Biochemist: The target is a TIGR01244 family phosphatase from Betaproteobacteria: MNFPHRWLTEKLAIAGQITPNELAEIEQAGIKSVICNRPDGEGGHQQPTAEELRAAAAALNIQFAYLPISPFGGTPAQAIQLGNLMESMPAPMLVFCASGGRSMGLIGLASQLGHKLPT

The starting nanobody, numbered sequentially along its chain, is: QWQLVESGGGLVQAGGSLRLSCTASGFIFSLLVMGWYRQTAGNEREWVAFITKDGNISYADSVKGRFTISRDNAKNTVYLQMNSLKPEDTAVYYCAATTDADSFGYAEDAYWGQGTPVTVSS

Co-folded model of the target and the binder:
Amino acid sequence: MNFPHRWLTEKLAIAGQITPNELAEIEQAGIKSVICNRPDGEGGHQQPTAEELRAAAAALNIQFAYLPISPFGGTPAQAIQLGNLMESMPAPMLVFCASGGRSMGLIGLASQLGHKLPT
Amino acid sequence: QWQLVESGGGLVQAGGSLRLSCTASGFIFSLLVMGWYRQTAGNEREWVAFITKDGNISYADSVKGRFTISRDNAKNTVYLQMNSLKPEDTAVYYCAATTDADSFGYAEDAYWGQGTPVTVSS
């Protein structure tokens, strides 16, 4: 994938904001699921909406989930929700927000609460 | 040193409206992301809306189309206009402030007000 990203495990990646065009690269990398942690509107008009990304993912047979985490941070309940998504959705998967920081933090909290990461 | 003071809560009938205000002091207000959370008994706080320093706005799905967030930097104040209120909107509403989301790490840097109760009767 030619956009900035980090693999936390062999089956779990994080990134900053992705675009509908980058979903083709994500599909070619073998990623089966994408989880969006960025609330719609946070980045203004240039930010793709979750629905635009969902439609592009569906066209590539990529599963898509929207779990928005506000700039004020995620909660333990949201970490449990993310943990459940990571356990149920097909791997490999990509989780993203504006820069990847909120996604990484929430994945860490989900792991601390006992959820298995895709490996 | 810093303060976030909410006002405008109260009792209202379903279908009614309320306007919440939060005045910030001890900050450079124009540099803050401002937002509203709410909390019902036995549950975690949930975000309702936020407005960035650049004026970008996001709403939770449950309030979209009914609530409007705005800010007045000259008054150091953020507002939440709540229309078409439902009994499910009954909660304590909290004002929140943080620096730009792209420039900080984990949520522990957020600042919170004391909350203002809103009760929506059927």

Structural biologist: All structures and binding effects here are predictions from evaluating modelled interfaces, not measurements.

Biochemist: What happens with V to T at position 33 and A to P at position 101 of the binder?

Structural biologist: Predicted binding is stronger, and this design becomes the parent sequence. In CDR1, threonine keeps valine's branched shape and its contacts with target P71 and F72. In CDR3, proline rests against target P71, as alanine does. Binder D102 gains a hydrogen bond to the target's S99 backbone, and binder Y106 meets target L109. Proline may steady the loop, but neither mutation is tested alone.

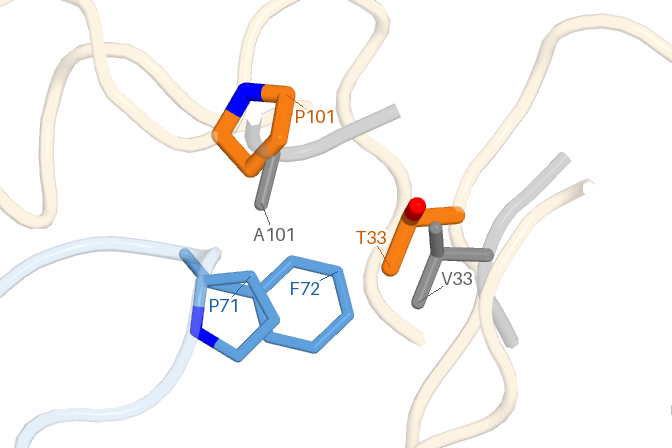
V to T at position 33 and A to P at position 101, with old side chains gray, new ones orange, and target P71 and F72 blue. In every panel, a dashed line is a polar contact in that particular model; the text follows the consensus of the predictions, so the two can differ.

Biochemist: What about Y to F at position 106 and A to G at position 107?

Structural biologist: Predicted binding is far weaker, so both are dropped. In the parent sequence, Y106 lies against target G105 and L109, and A107 shares a backbone hydrogen bond with target G74. Losing a hydroxyl and a methyl leaves no reliably placed complex, so there are no new contacts to explain the result.

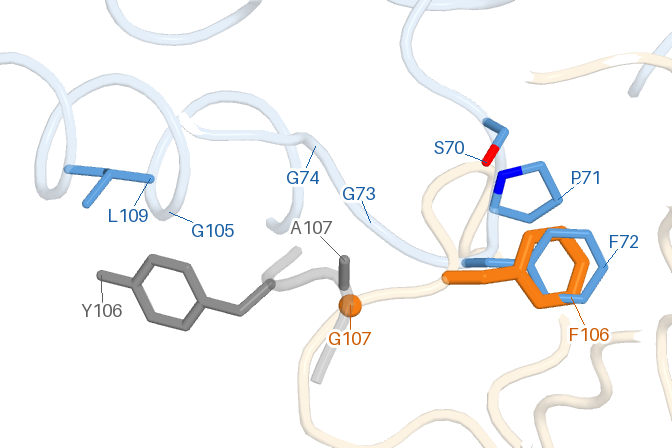
Y to F at position 106 and A to G at position 107, overlaid on the parent pose near target G74, G105 and L109.

Biochemist: And I to T at position 28 with Y to F at position 106?

Structural biologist: This pair strengthens predicted binding, and both carry forward. Binder position 28, in CDR1, has no consistent target contact either way, and F106 lacks the tyrosine's steady contacts with target G105 and L109. The contacts don't explain the gain.

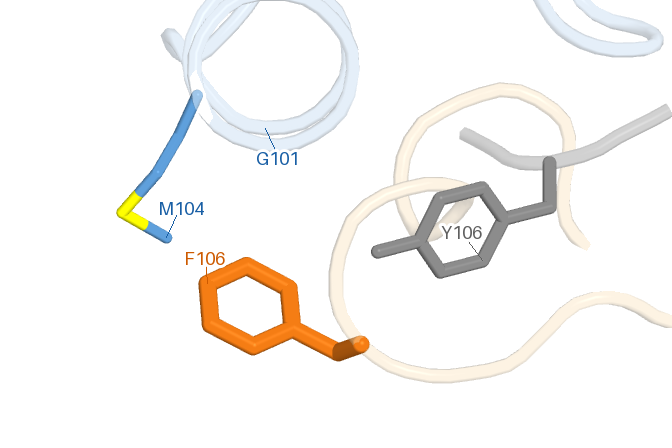
Y to F at position 106, with the old binder overlaid on the new pose near target G101 and M104.

Biochemist: How about D to E at position 54 with A to G at position 107?

Structural biologist: Predicted binding is about the same, and the parent sequence stays. Neither acid at position 54 engages the target steadily, nor does A107 in this parent. Glycine adds a backbone hydrogen bond with target F72, and binder F106 meets target L106, without evident benefit. Binder F106 and G107 can therefore coexist in this background.

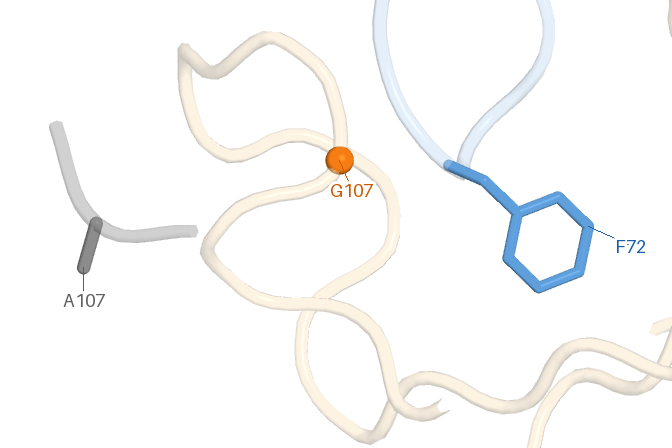
A to G at position 107, with the old binder overlaid on the new pose beside target F72.

Biochemist: What follows from D to F at position 102 and F to P at position 104?

Structural biologist: Much weaker predicted binding, so neither stays. The salt bridge from binder D102 to target R102 disappears, and the new phenylalanine meets target M104. Binder F104 only grazes target G73 and R102, whereas the proline contacts target H5, A15 and S99 in a different binding arrangement. Lost charge pairing and a reshaped CDR3 could both contribute.

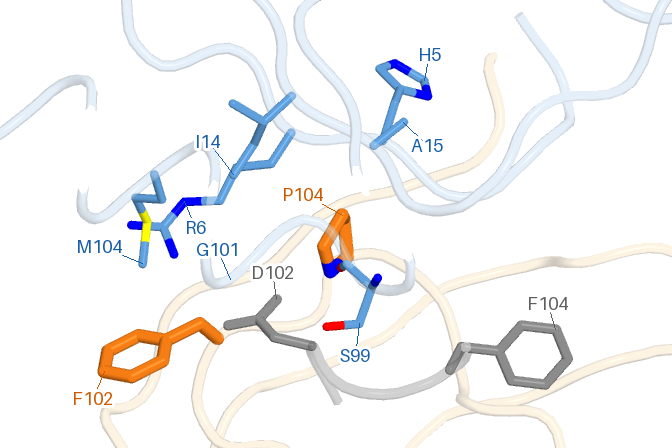
D to F at position 102 and F to P at position 104, with the old binder overlaid on the new pose near target H5, A15, S99 and M104.

Biochemist: And G to V at position 35 with I to T at position 57?

Structural biologist: Predicted binding weakens sharply, and the pair is discarded. Either residue at 57 just brushes target D40 through E42. Glycine 35 hardly reaches target F72, while valine presses against it and P71. Meanwhile, binder T33 and F50 lose target F72, and F50 also loses target S70. The added bulk may displace this target loop.

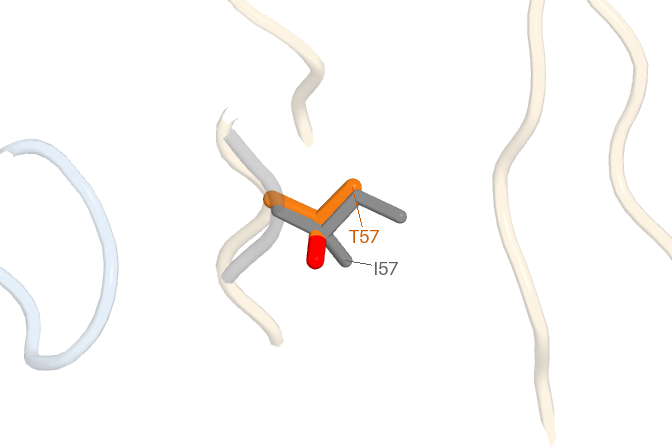
I to T at position 57, with no target residue close enough to draw.

Biochemist: What do A to P at position 97 and D to S at position 102 do?

Structural biologist: They make predicted binding far weaker and aren't kept. Binder A97 only skims target F72, while D102 pairs with target R102. No dependable complex emerges afterward. Serine cannot form that salt bridge, and proline may distort the base of CDR3.

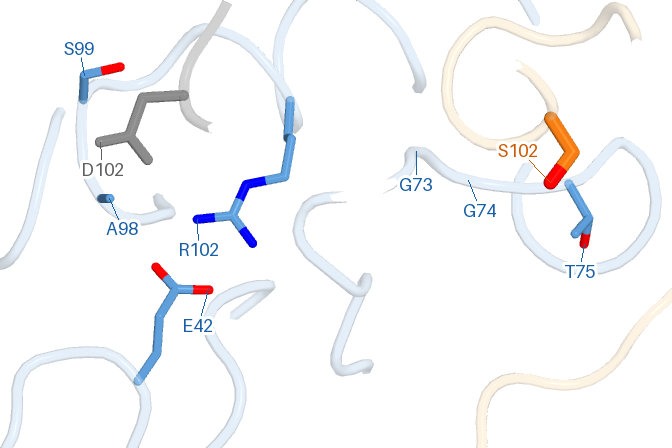
D to S at position 102, overlaid on the parent pose near target A98, S99 and R102.

Biochemist: How about F to S at position 50, A to I at position 97 and G to L at position 105?

Structural biologist: Predicted binding is much weaker, leaving the parent sequence in place. Binder F50, in CDR2, spans target P39, E42, S70, P71 and F72, whereas binder A97 and G105 make only glancing contact. Serine could hardly cover the ring's footprint, but with three mutations and no trustworthy placement, the cause is uncertain.

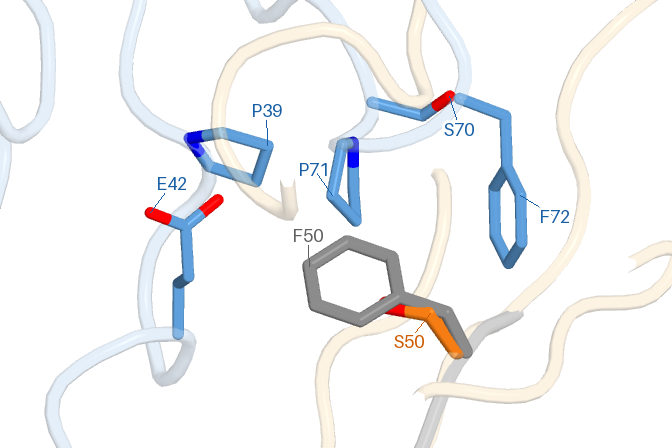
F to S at position 50, overlaid on the parent pose with target P39, E42, S70, P71 and F72.

Biochemist: And N to Q at position 56 with A to M at position 96?

Structural biologist: Far weaker predicted binding rules out this pair. Binder N56 hydrogen-bonds to the target's E42 backbone, and binder A96 sits against target F72. Longer side chains might fit poorly, though the new complex is too uncertain to show that.

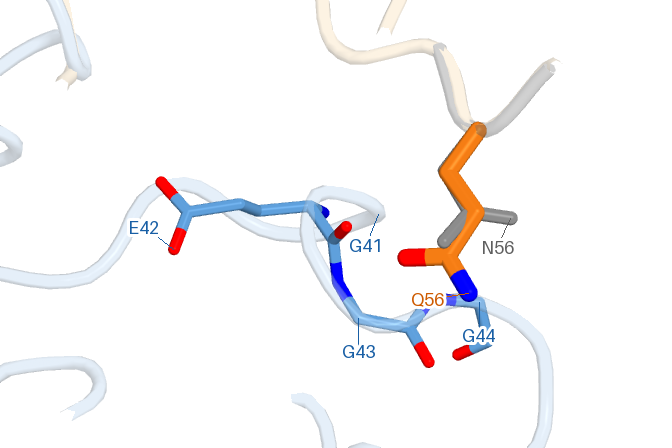
N to Q at position 56, overlaid on the parent pose beside target G41 through G44.

Biochemist: What about S to R at position 58 and A to W at position 97?

Structural biologist: Binding is predicted to be much weaker, so neither is retained. Binder S58 hydrogen-bonds to the target's D40 backbone, a short reach that may not suit arginine. Tryptophan adds considerable bulk where alanine scarcely meets target F72. Without a convincing modelled complex, either remains a suspect.

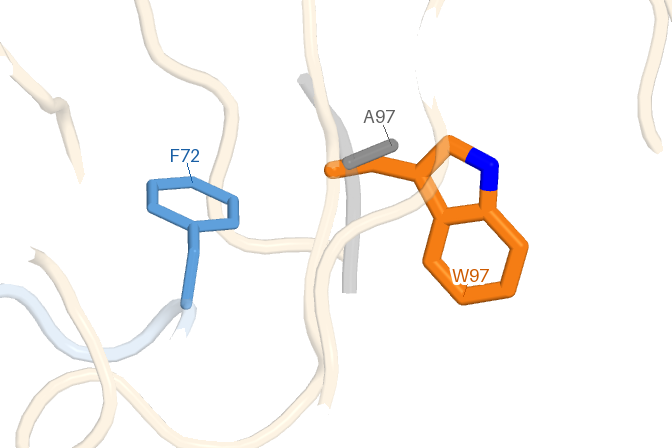
A to W at position 97, overlaid on the parent pose near target F72.

Biochemist: What happens with D to E at position 54, I to T at position 57 and T to E at position 99?

Structural biologist: Predicted binding is stronger, and all three enter the parent sequence. Before and after, positions 54 and 99 lack steady target contacts, and 57 only brushes target D40 through E42. Binder F104 gains contact with target M104, so the benefit may be indirect. Tolerance of T57 here also suggests that valine 35 causes the earlier loss.

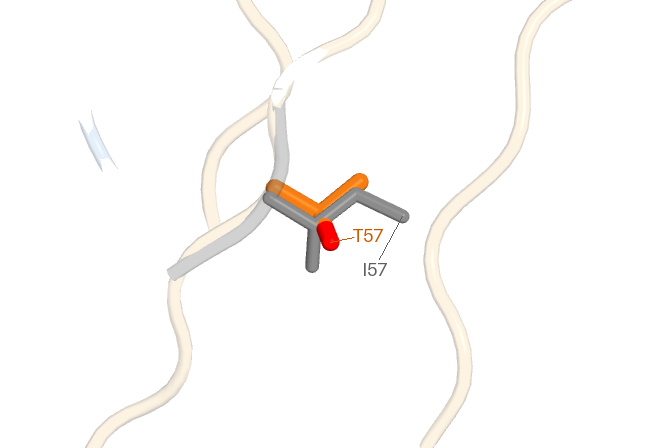
I to T at position 57, with no target residue near enough to appear.

Biochemist: And N to D at position 56 with A to L at position 96?

Structural biologist: Predicted binding is essentially unchanged, and neither is adopted. Aspartate lacks asparagine's donor group and loses the hydrogen bond to target E42. Leucine keeps alanine's contact with target F72, although binder F50 loses its own. Apparently that hydrogen bond is dispensable here, and position 96 can accept some bulk.

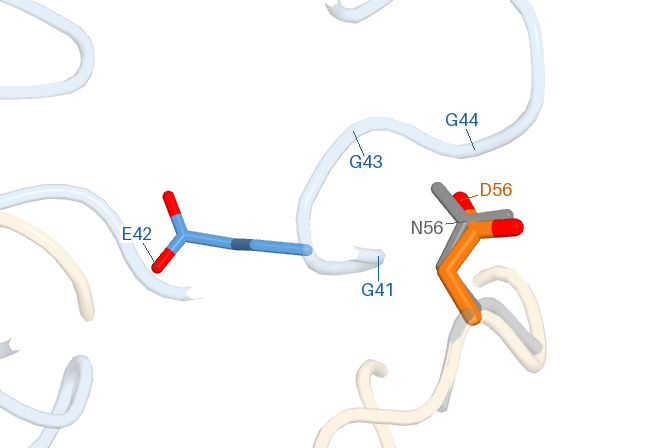
N to D at position 56, beside target G41 through G44.

Biochemist: How do M to I at position 34, T to M at position 98 and A to Y at position 107 fare?

Structural biologist: Predicted binding is weaker, so the parent sequence stands. Position 34 still grazes target F72, and 98 still rests on it. Tyrosine lies against target F72 and T75, its backbone hydrogen bond shifting from target G74 to F72. However, binder F50 loses target F72 and binder D102 loses target A98, which may outweigh the additions.

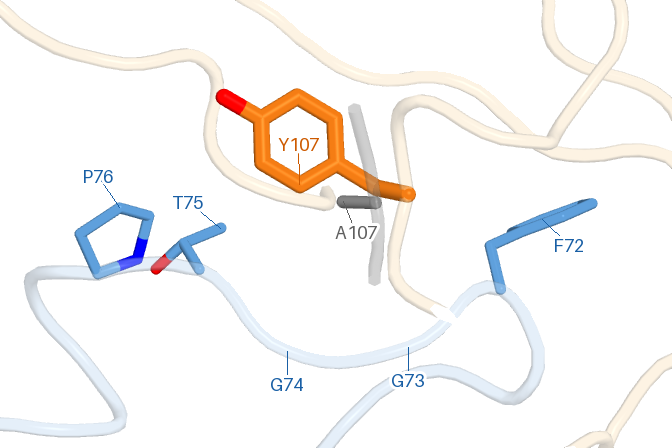
A to Y at position 107, beside target F72 through P76.

Biochemist: What about G to F at position 35, F to M at position 50 and N to H at position 56?

Structural biologist: Predicted binding becomes far weaker, and none is kept. The binder has no reliable placement. Phenylalanine at 35 may crowd target F72, methionine replaces the broad ring spanning target P39 and P71, and histidine may disturb the hydrogen bond to target E42. Their effects can't be separated.

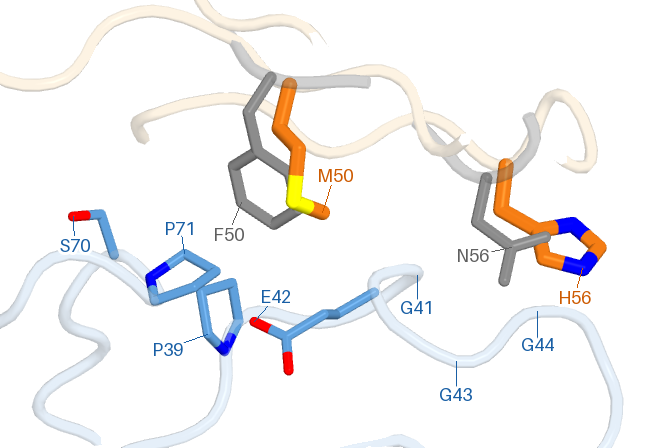
F to M at position 50 and N to H at position 56, near target P39, E42, S70 and P71.

Biochemist: And N to Y at position 56 with A to M at position 97?

Structural biologist: This gives much weaker predicted binding and is set aside. Tyrosine lies along target E42, G43 and G44 but loses asparagine's hydrogen bond. Methionine, like alanine, hardly reaches target F72, and binder F50 loses target S70. Since losing that hydrogen bond is tolerated with aspartate, added bulk at either position seems a likelier cause.

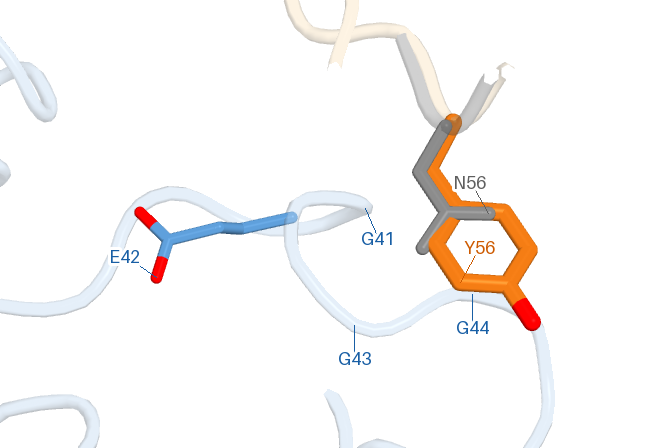
N to Y at position 56, beside target G41 through G44.

Biochemist: Which design is best overall?

Structural biologist: The one carrying T28, T33, E54, T57, E99, P101 and F106. Its interface is confidently modelled, and its predicted binding is far stronger than the starting design's: QWQLVESGGGLVQAGGSLRLSCTASGFTFSLLTMGWYRQTAGNEREWVAFITKEGNTSYADSVKGRFTISRDNAKNTVYLQMNSLKPEDTAVYYCAATEDPDSFGFAEDAYWGQGTPVTVSS

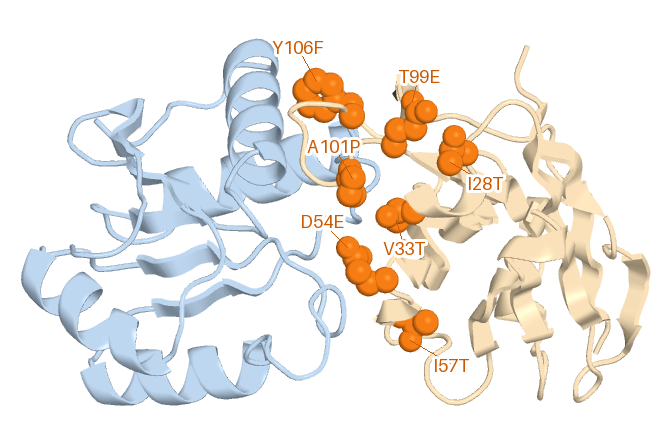
The whole final complex, with the target pale blue, the binder pale orange and the mutated side chains as orange spheres.

Biochemist: What does this target want from a binder?

Structural biologist: The predictions favor a close fit around target P71 and F72, supplied by the binder's aromatic Y37 and F50 and compact T33, A96, T98, P101 and A110. Binder W47 adds a ring against target P39, P68 and S70. Short polar N56 and S58 on the binder hydrogen-bond to the target backbone, while binder Y37 and E44 bond to target S70 and T75, respectively. In CDR3, acidic D102 pairs with target R102, aromatic F104 and F106 cover the target helix around M104 and L109, and A107 bonds through its backbone to target G74.

The predictions disfavor enlarging binder G35 or replacing A97, F50, S58 or D102, although each warning comes from combined mutations. They favor preserving the fit around target F72 over simply adding contacts there.